The starting design was a 93-residue helical minibinder directed at a PadR family transcriptional regulator from an Armatimonadota bacterium. All structures and effects described here were computed, with no laboratory measurement.

Target sequence: MPRGYCHRHGAPHSVCGCGMGRLSRLVEPAVLYLVATGQANHGYDLVTEANELCLTDSTIDTAAIYRVLRDLEEQGCVVSSWDTGGSGPARRVYQVTAAGRERLARWVDHIERWSSNMQQFVQRYRALGSKSPS

Starting design: SKKLLRRRERRKLKKEIEKVAKKFAKELIEIGKEAGGRFRRDLLYLFFVIVEQIEMADDPNVSNEELEKAFKKLKKYMRKAIRKLRRKVRRNN

This is the structural model for those sequences.
Amino acid sequence: MPRGYCHRHGAPHSVCGCGMGRLSRLVEPAVLYLVATGQANHGYDLVTEANELCLTDSTIDTAAIYRVLRDLEEQGCVVSSWDTGGSGPARRVYQVTAAGRERLARWVDHIERWSSNMQQFVQRYRALGSKSPS
Amino acid sequence: SKKLLRRRERRKLKKEIEKVAKKFAKELIEIGKEAGGRFRRDLLYLFFVIVEQIEMADDPNVSNEELEKAFKKLKKYMRKAIRKLRRKVRRNN
């Protein structure tokens, strides 16, 4: 989870996308998406489901999910409660807040822009592909 | 006062939870050494369960009664899970 402020884009690094060289920053939007849509709401289930989204270029471990959830809760983007209804151990479950939904929307806008820029770069390179340097 | 008694009860309960959590964590570390890298997902899940109990103990919105009930369930679950995992590790060694 980035902690710094991006002076290039005037936003926290968590939302601007600068420094996304390992795509590890996409753990946060994956978590927000899964909680917001109800596809997963427990930290350990989020590890499995976030990896199945294939947004990062490496496996997301439990520590990364837990750090993202902690940071999101501190920032008011998710809230948690204890599910004690089963016969097994108590487990923390998460719900997204309005602020969390807004942050997810901003992530989606950034990802869309990033994807478009990457595709434009690829197309520019391929447009040069018929020329041979001697 | 009644608030002081409840705070003393909470501190005692948290200390007991930490002691038992450390014991389970030590057992999981020993199993991990015997497993030689096998059953990593099972071990990580059980560490996660321990961490969640510790966090529940630190949550002021959880009553002493709720915490004590959850702790009882955790002890039962962990004892069963550890026995099962040890059998798997030794069967496959």

The binder's second helix lay across the site, with Arg41, Tyr45 and Phe48 at target Tyr44, and Phe48 also against target Tyr66. Further along, binder Glu52, Glu55, Met56 and Asp59 gathered around target Trp82, near Arg92. Binder Val49, with Lys73 and Tyr77 from the third helix, met the target loop spanning Thr84 to Ala90.

## Design 1

K73S replaced a lysine that hydrogen-bonded to the backbone of target Thr84 and Gly86. Predicted affinity was maintained, and the parent sequence was kept. The serine only grazed target Gly88, suggesting that those loop hydrogen bonds were dispensable.

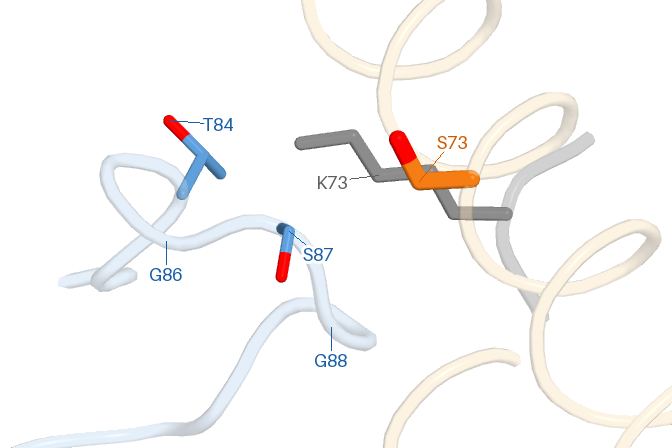
K73S beside target Thr84, Gly86, Ser87 and Gly88, with the old side chain gray, the new one orange and target residues blue. Throughout, dashed lines are the polar contacts of just the one model drawn; some don't hold up in repeat predictions, and the text doesn't count them.

## Design 2

Y45K, E55D and Y77L changed residues that packed on target Tyr44, Trp82 and Pro89, respectively; the glutamate also formed a salt bridge with target Arg92. Predicted affinity stayed about the same, and the substitutions were not retained. Each replacement preserved those contacts, which may explain the tolerance, and binder Asp59 also paired with target Arg92.

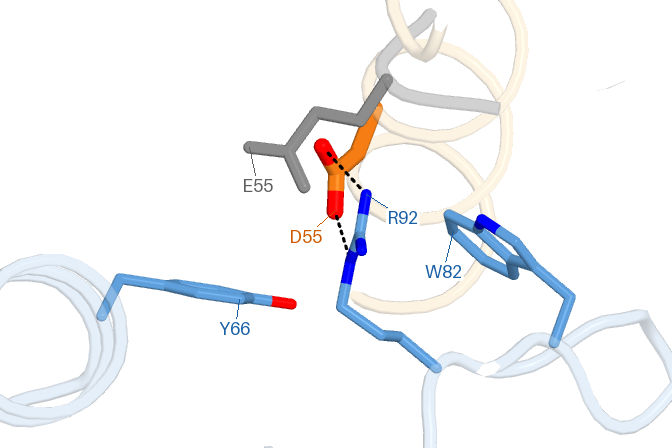
E55D with target Tyr66, Trp82 and Arg92.

## Design 3

F48N, E55D and M56F altered the phenylalanine against target Tyr44 and Tyr66, the glutamate paired with target Arg92, and the methionine on target Trp82 and Ala90. Modelled recognition roughly equalled that of the parent sequence, which was kept. Binder Asn48 traded packing for a hydrogen bond to target Tyr66, Asp55 lost the salt bridge, and Phe56 additionally reached target Thr84. Gains and losses may have cancelled.

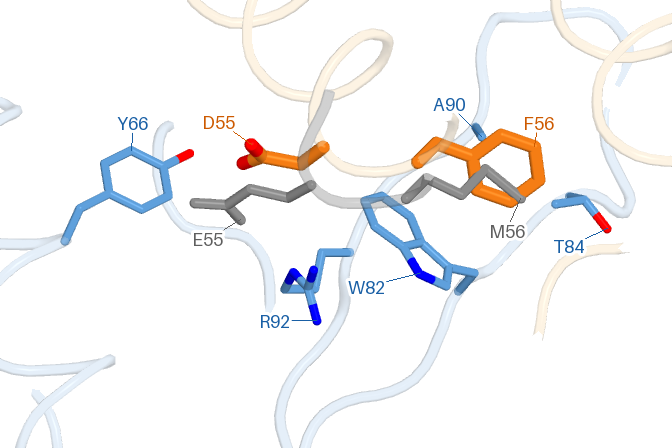
M56F and E55D with target Trp82, Thr84, Ala90 and Arg92.

## Design 4

F48L, D59F and V62A replaced the same phenylalanine, an aspartate hydrogen-bonded to target Trp82, and a valine at that tryptophan's edge. Swapping them in gave a weaker predicted binder, which was discarded. The pose shifted: binder Leu48 met target Tyr44 and Thr62, while Phe59 settled on target Leu69, Arg70 and Tyr94. Binder residues 52, 55 and 59 all left target Trp82, a plausible cost that could not be assigned to one substitution.

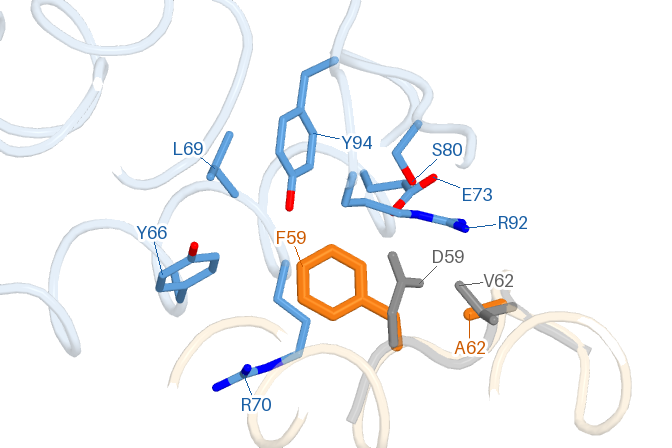
D59F and V62A with target Leu69, Arg70, Arg92 and Tyr94, the old binder superimposed on the new pose.

## Design 5

Y45F, E52P and K73R affected the tyrosine on target Tyr44, the loop-binding lysine, and a glutamate that touched target Trp82 and hydrogen-bonded to the Arg92 backbone. The variant was expected to bind less strongly and was dropped. Binder Phe45 and Arg73 kept their predecessors' contacts, but Pro52 lost the hydrogen bond. Proline also disrupts helices, making it the likeliest, though unproven, cause.

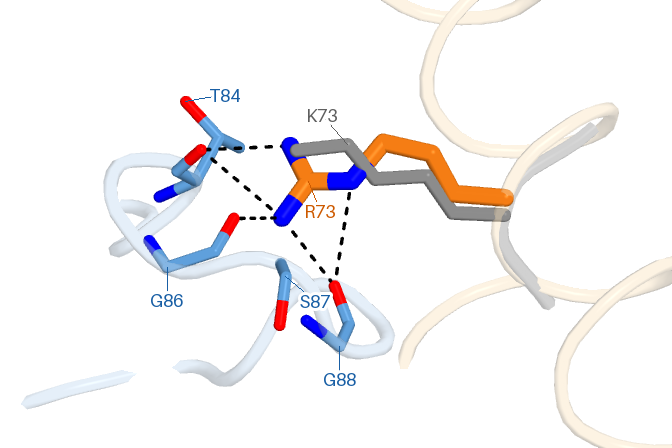
K73R with target Thr84, Gly86, Ser87 and Gly88.

## Design 6

E55K, V62Q, A70G and Y77V replaced the acidic partner of target Arg92, two residues marginally touching target Trp82 and Ala90, and the tyrosine on target Pro89. Computed affinity decreased sharply, and the parent sequence stood. No reliable pose emerged. Repulsion between binder Lys55 and target Arg92 may have contributed, as may a helix-destabilizing glycine.

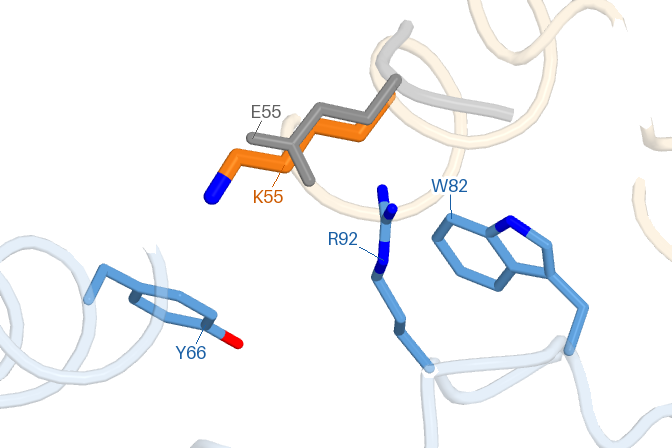
E55K with target Tyr66, Trp82 and Arg92.

## Design 7

F48W enlarged the aromatic residue packed against target Tyr44 and Tyr66. Predicted affinity went up, and this design became the parent sequence. The tryptophan kept both contacts and added target Gly43 and Thr62. Its broader ring probably filled space between the target helices that smaller side chains left open.

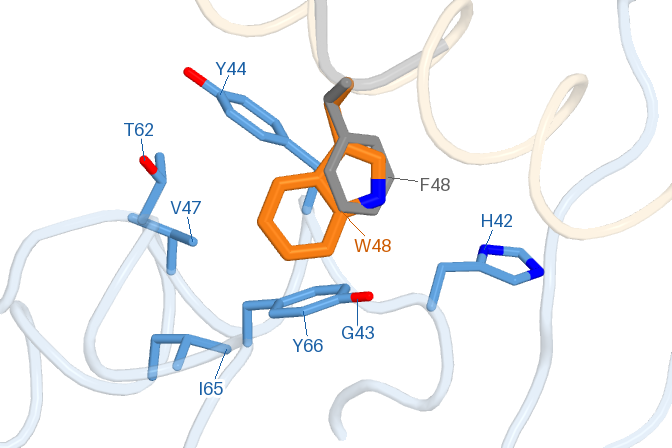
F48W with target Gly43, Tyr44, Thr62 and Tyr66.

## Design 8

D59N converted the aspartate hydrogen-bonded to target Trp82 into its neutral amide. Predicted recognition was far poorer than in the parent sequence, and the substitution was rejected. The binder could no longer be placed with confidence. Since the two side chains are similar in size, the negative charge probably mattered, perhaps for accepting the indole hydrogen bond or attracting nearby target Arg92.

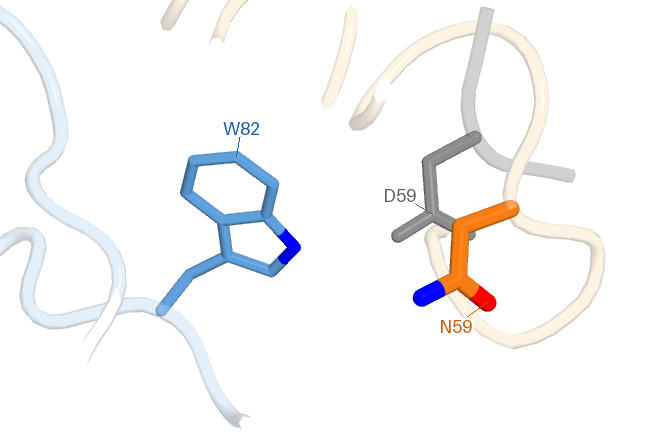
D59N with target Trp82.

## Design 9

E55Y replaced a glutamate that now packed on target Tyr66 and Trp82, hydrogen-bonded to Tyr66 and paired with Arg92. The swap produced a weaker binder in the prediction and was not kept. The tyrosine retained the packing but neither polar interaction, and binder Glu52 lost its contacts with target Trp82 and Arg92. Although binder Asp59 took up a salt bridge to Arg92, a ring apparently could not stand in for the acid at position 55.

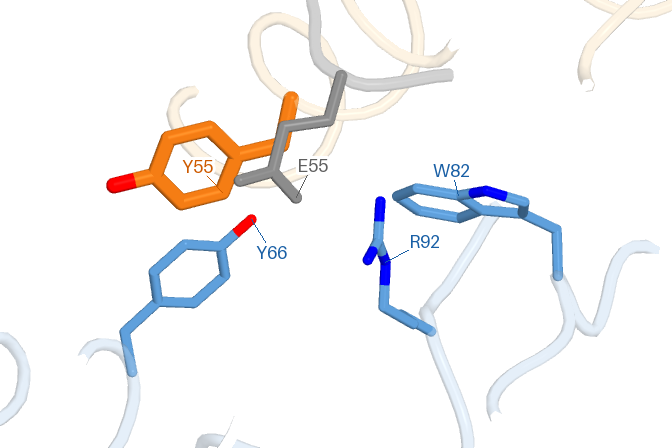
E55Y with target Tyr66, Trp82 and Arg92.

## Design 10

W48Y, E52Y and Y77Q changed the tryptophan between the target helices, the glutamate at target Trp82 and Arg92, and the tyrosine on target Pro89. The variant was predicted to bind much less strongly and was set aside. Without a dependable pose the cause remained open, although giving up the favorable Trp48 in the binder may have contributed.

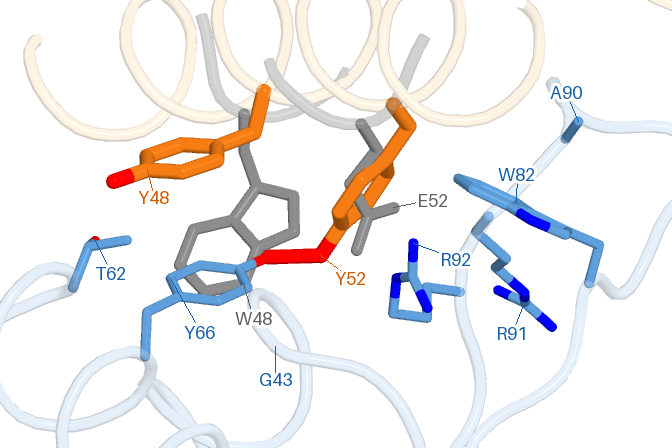
E52Y and W48Y with target Gly43, Thr62, Tyr66, Trp82 and Arg92.

## Design 11

R41H, L44I, E52R and Y77F replaced an arginine hydrogen-bonded to target Tyr44 and Thr48, a leucine grazing target Tyr44, and the same glutamate and tyrosine. Modelled affinity decreased steeply, leaving the parent sequence in place. Binder His41, Ile44 and Phe77 all made contacts, but Arg52 brought positive charge close to target Arg92, and binder Trp48 lost target Gly43 and Tyr44. Repulsion and lost packing were both plausible causes.

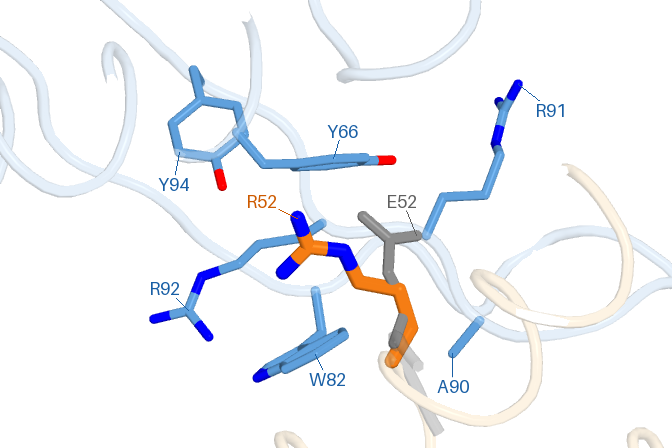
E52R with target Tyr66, Trp82 and Arg92.

## Design 12

K3E, E52W, L74N and N92A combined changes to the glutamate at target Trp82 and Arg92, a leucine skimming target Pro89, and two residues without steady contacts. Predicted affinity rose, and all four were carried forward. Binder Trp52 packed on target His42, Tyr44, Trp82, Arg91 and Arg92. Binder Leu44 and Trp48 gained target Val47, and Asp59 paired with target Arg92, while Arg41 lost its hydrogen bonds. The large, uncharged indole probably suited these aromatic and arginine neighbors, but it was never tested alone.

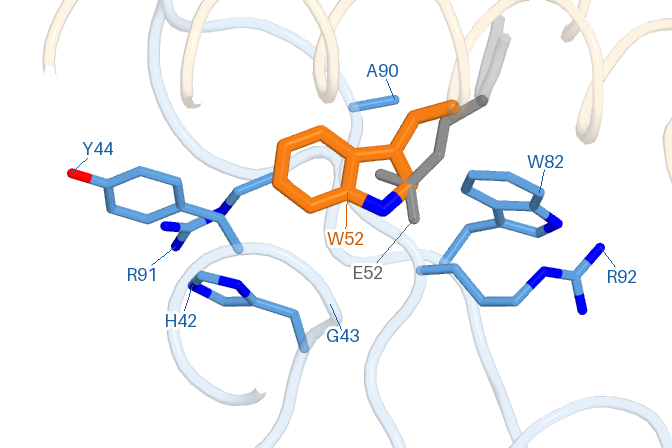
E52W with target His42, Tyr44, Trp82, Arg91 and Arg92.

## Design 13

E27Q, Q53M and L67V changed one residue in each binder helix, none in steady contact with the target. Computed recognition improved over the parent sequence, and all three were adopted. The new side chains also stayed off the target. Binder Tyr45 gained target Pro89 and Asn74 gained Ala90, while binder Trp52, Met56 and Lys73 lost some packing. These contacts did not clearly explain the improvement.

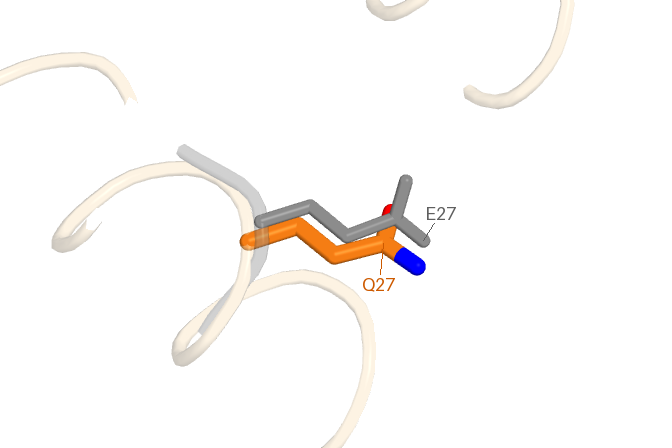
E27Q, with no target residue near enough to be drawn.

## Design 14

E9R reversed a charge in the binder's first helix, at a position without steady target contact. The resulting design was predicted to bind much like the parent sequence, which was kept. The arginine likewise had no partner, so its charge probably mattered little.

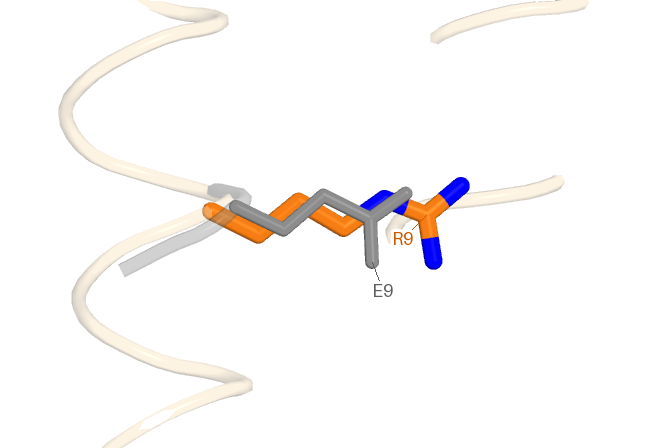
E9R, with no target residue in range.

## Design 15

L44F, Y45F and E55W replaced the leucine on target Tyr44 and Val47, the tyrosine on target Tyr44 and Pro89, and the glutamate at target Tyr66, Trp82 and Arg92. The variant was expected to bind less strongly and was not retained. Both phenylalanines preserved the earlier contacts, but binder Trp55 exchanged the salt bridge for packing, and Trp48 lost target Val47, Ile65 and a hydrogen bond to Thr62. As with E55Y, an aromatic ring may have been a poor replacement for the acid.

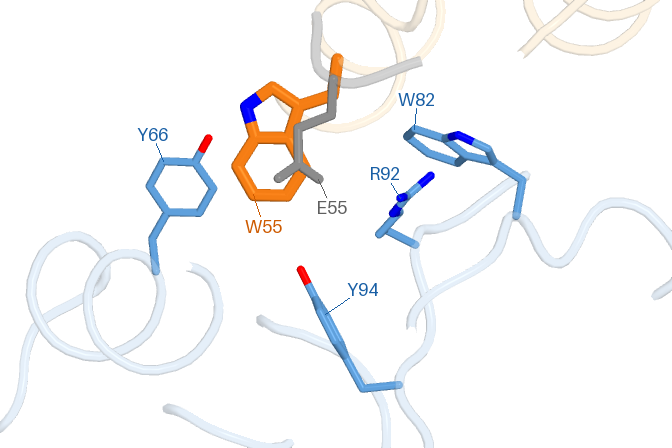
E55W with target Tyr66, Trp82, Arg92 and Tyr94.

## Design 16

K23E reversed the charge of another first-helix residue with no steady target contact. Predicted affinity was essentially maintained, and the substitution was not adopted. The glutamate also stayed clear of the target, consistent with that helix lying outside the interface.

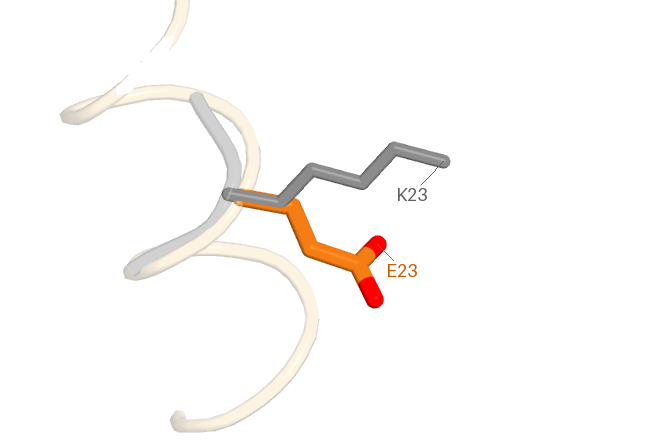
K23E, with no target residue close by.

## Final design and target preferences

The best sequence overall was design 13, which carried K3E, E27Q, F48W, E52W, Q53M, L67V, L74N and N92A. Its interface was confidently modelled, and its predicted binding was far better than that of the starting design.

Final design: SKELLRRRERRKLKKEIEKVAKKFAKQLIEIGKEAGGRFRRDLLYLFWVIVWMIEMADDPNVSNEEVEKAFKKNKKYMRKAIRKLRRKVRRAN

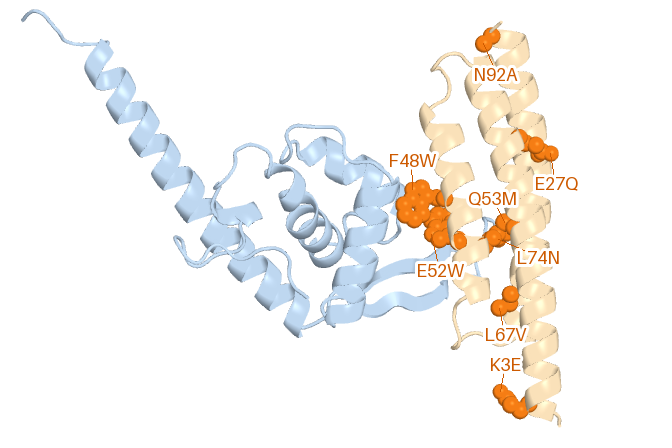
The final complex, with the target pale blue, the binder pale orange and side chains that differ from the start as orange spheres.

The predictions favored two tryptophans on the binder's second helix. Trp48, supported by a single substitution, packed among target Gly43, Tyr44, Val47, Thr62 and Ile65. Trp52, supported only in combination, lay against target His42, Trp82, Arg91 and Arg92. Acidic side chains were favored at binder positions 55 and 59, beside target Trp82 and Arg92, with Asp59 especially sensitive to replacement.

Around this core, binder Leu44, Tyr45, Val49, Val51, Met56, Asn74 and Tyr77 supplied further packing. Positions 45, 56, 73 and 77 each tolerated at least one alternative, and first-helix charge reversals made little difference. The predictions argued against removing the charge at position 59 or placing an aromatic residue at 55. On the weaker evidence of combined substitutions, they also disfavored proline at 52 and positive charge at 52 or 55, near target Arg92.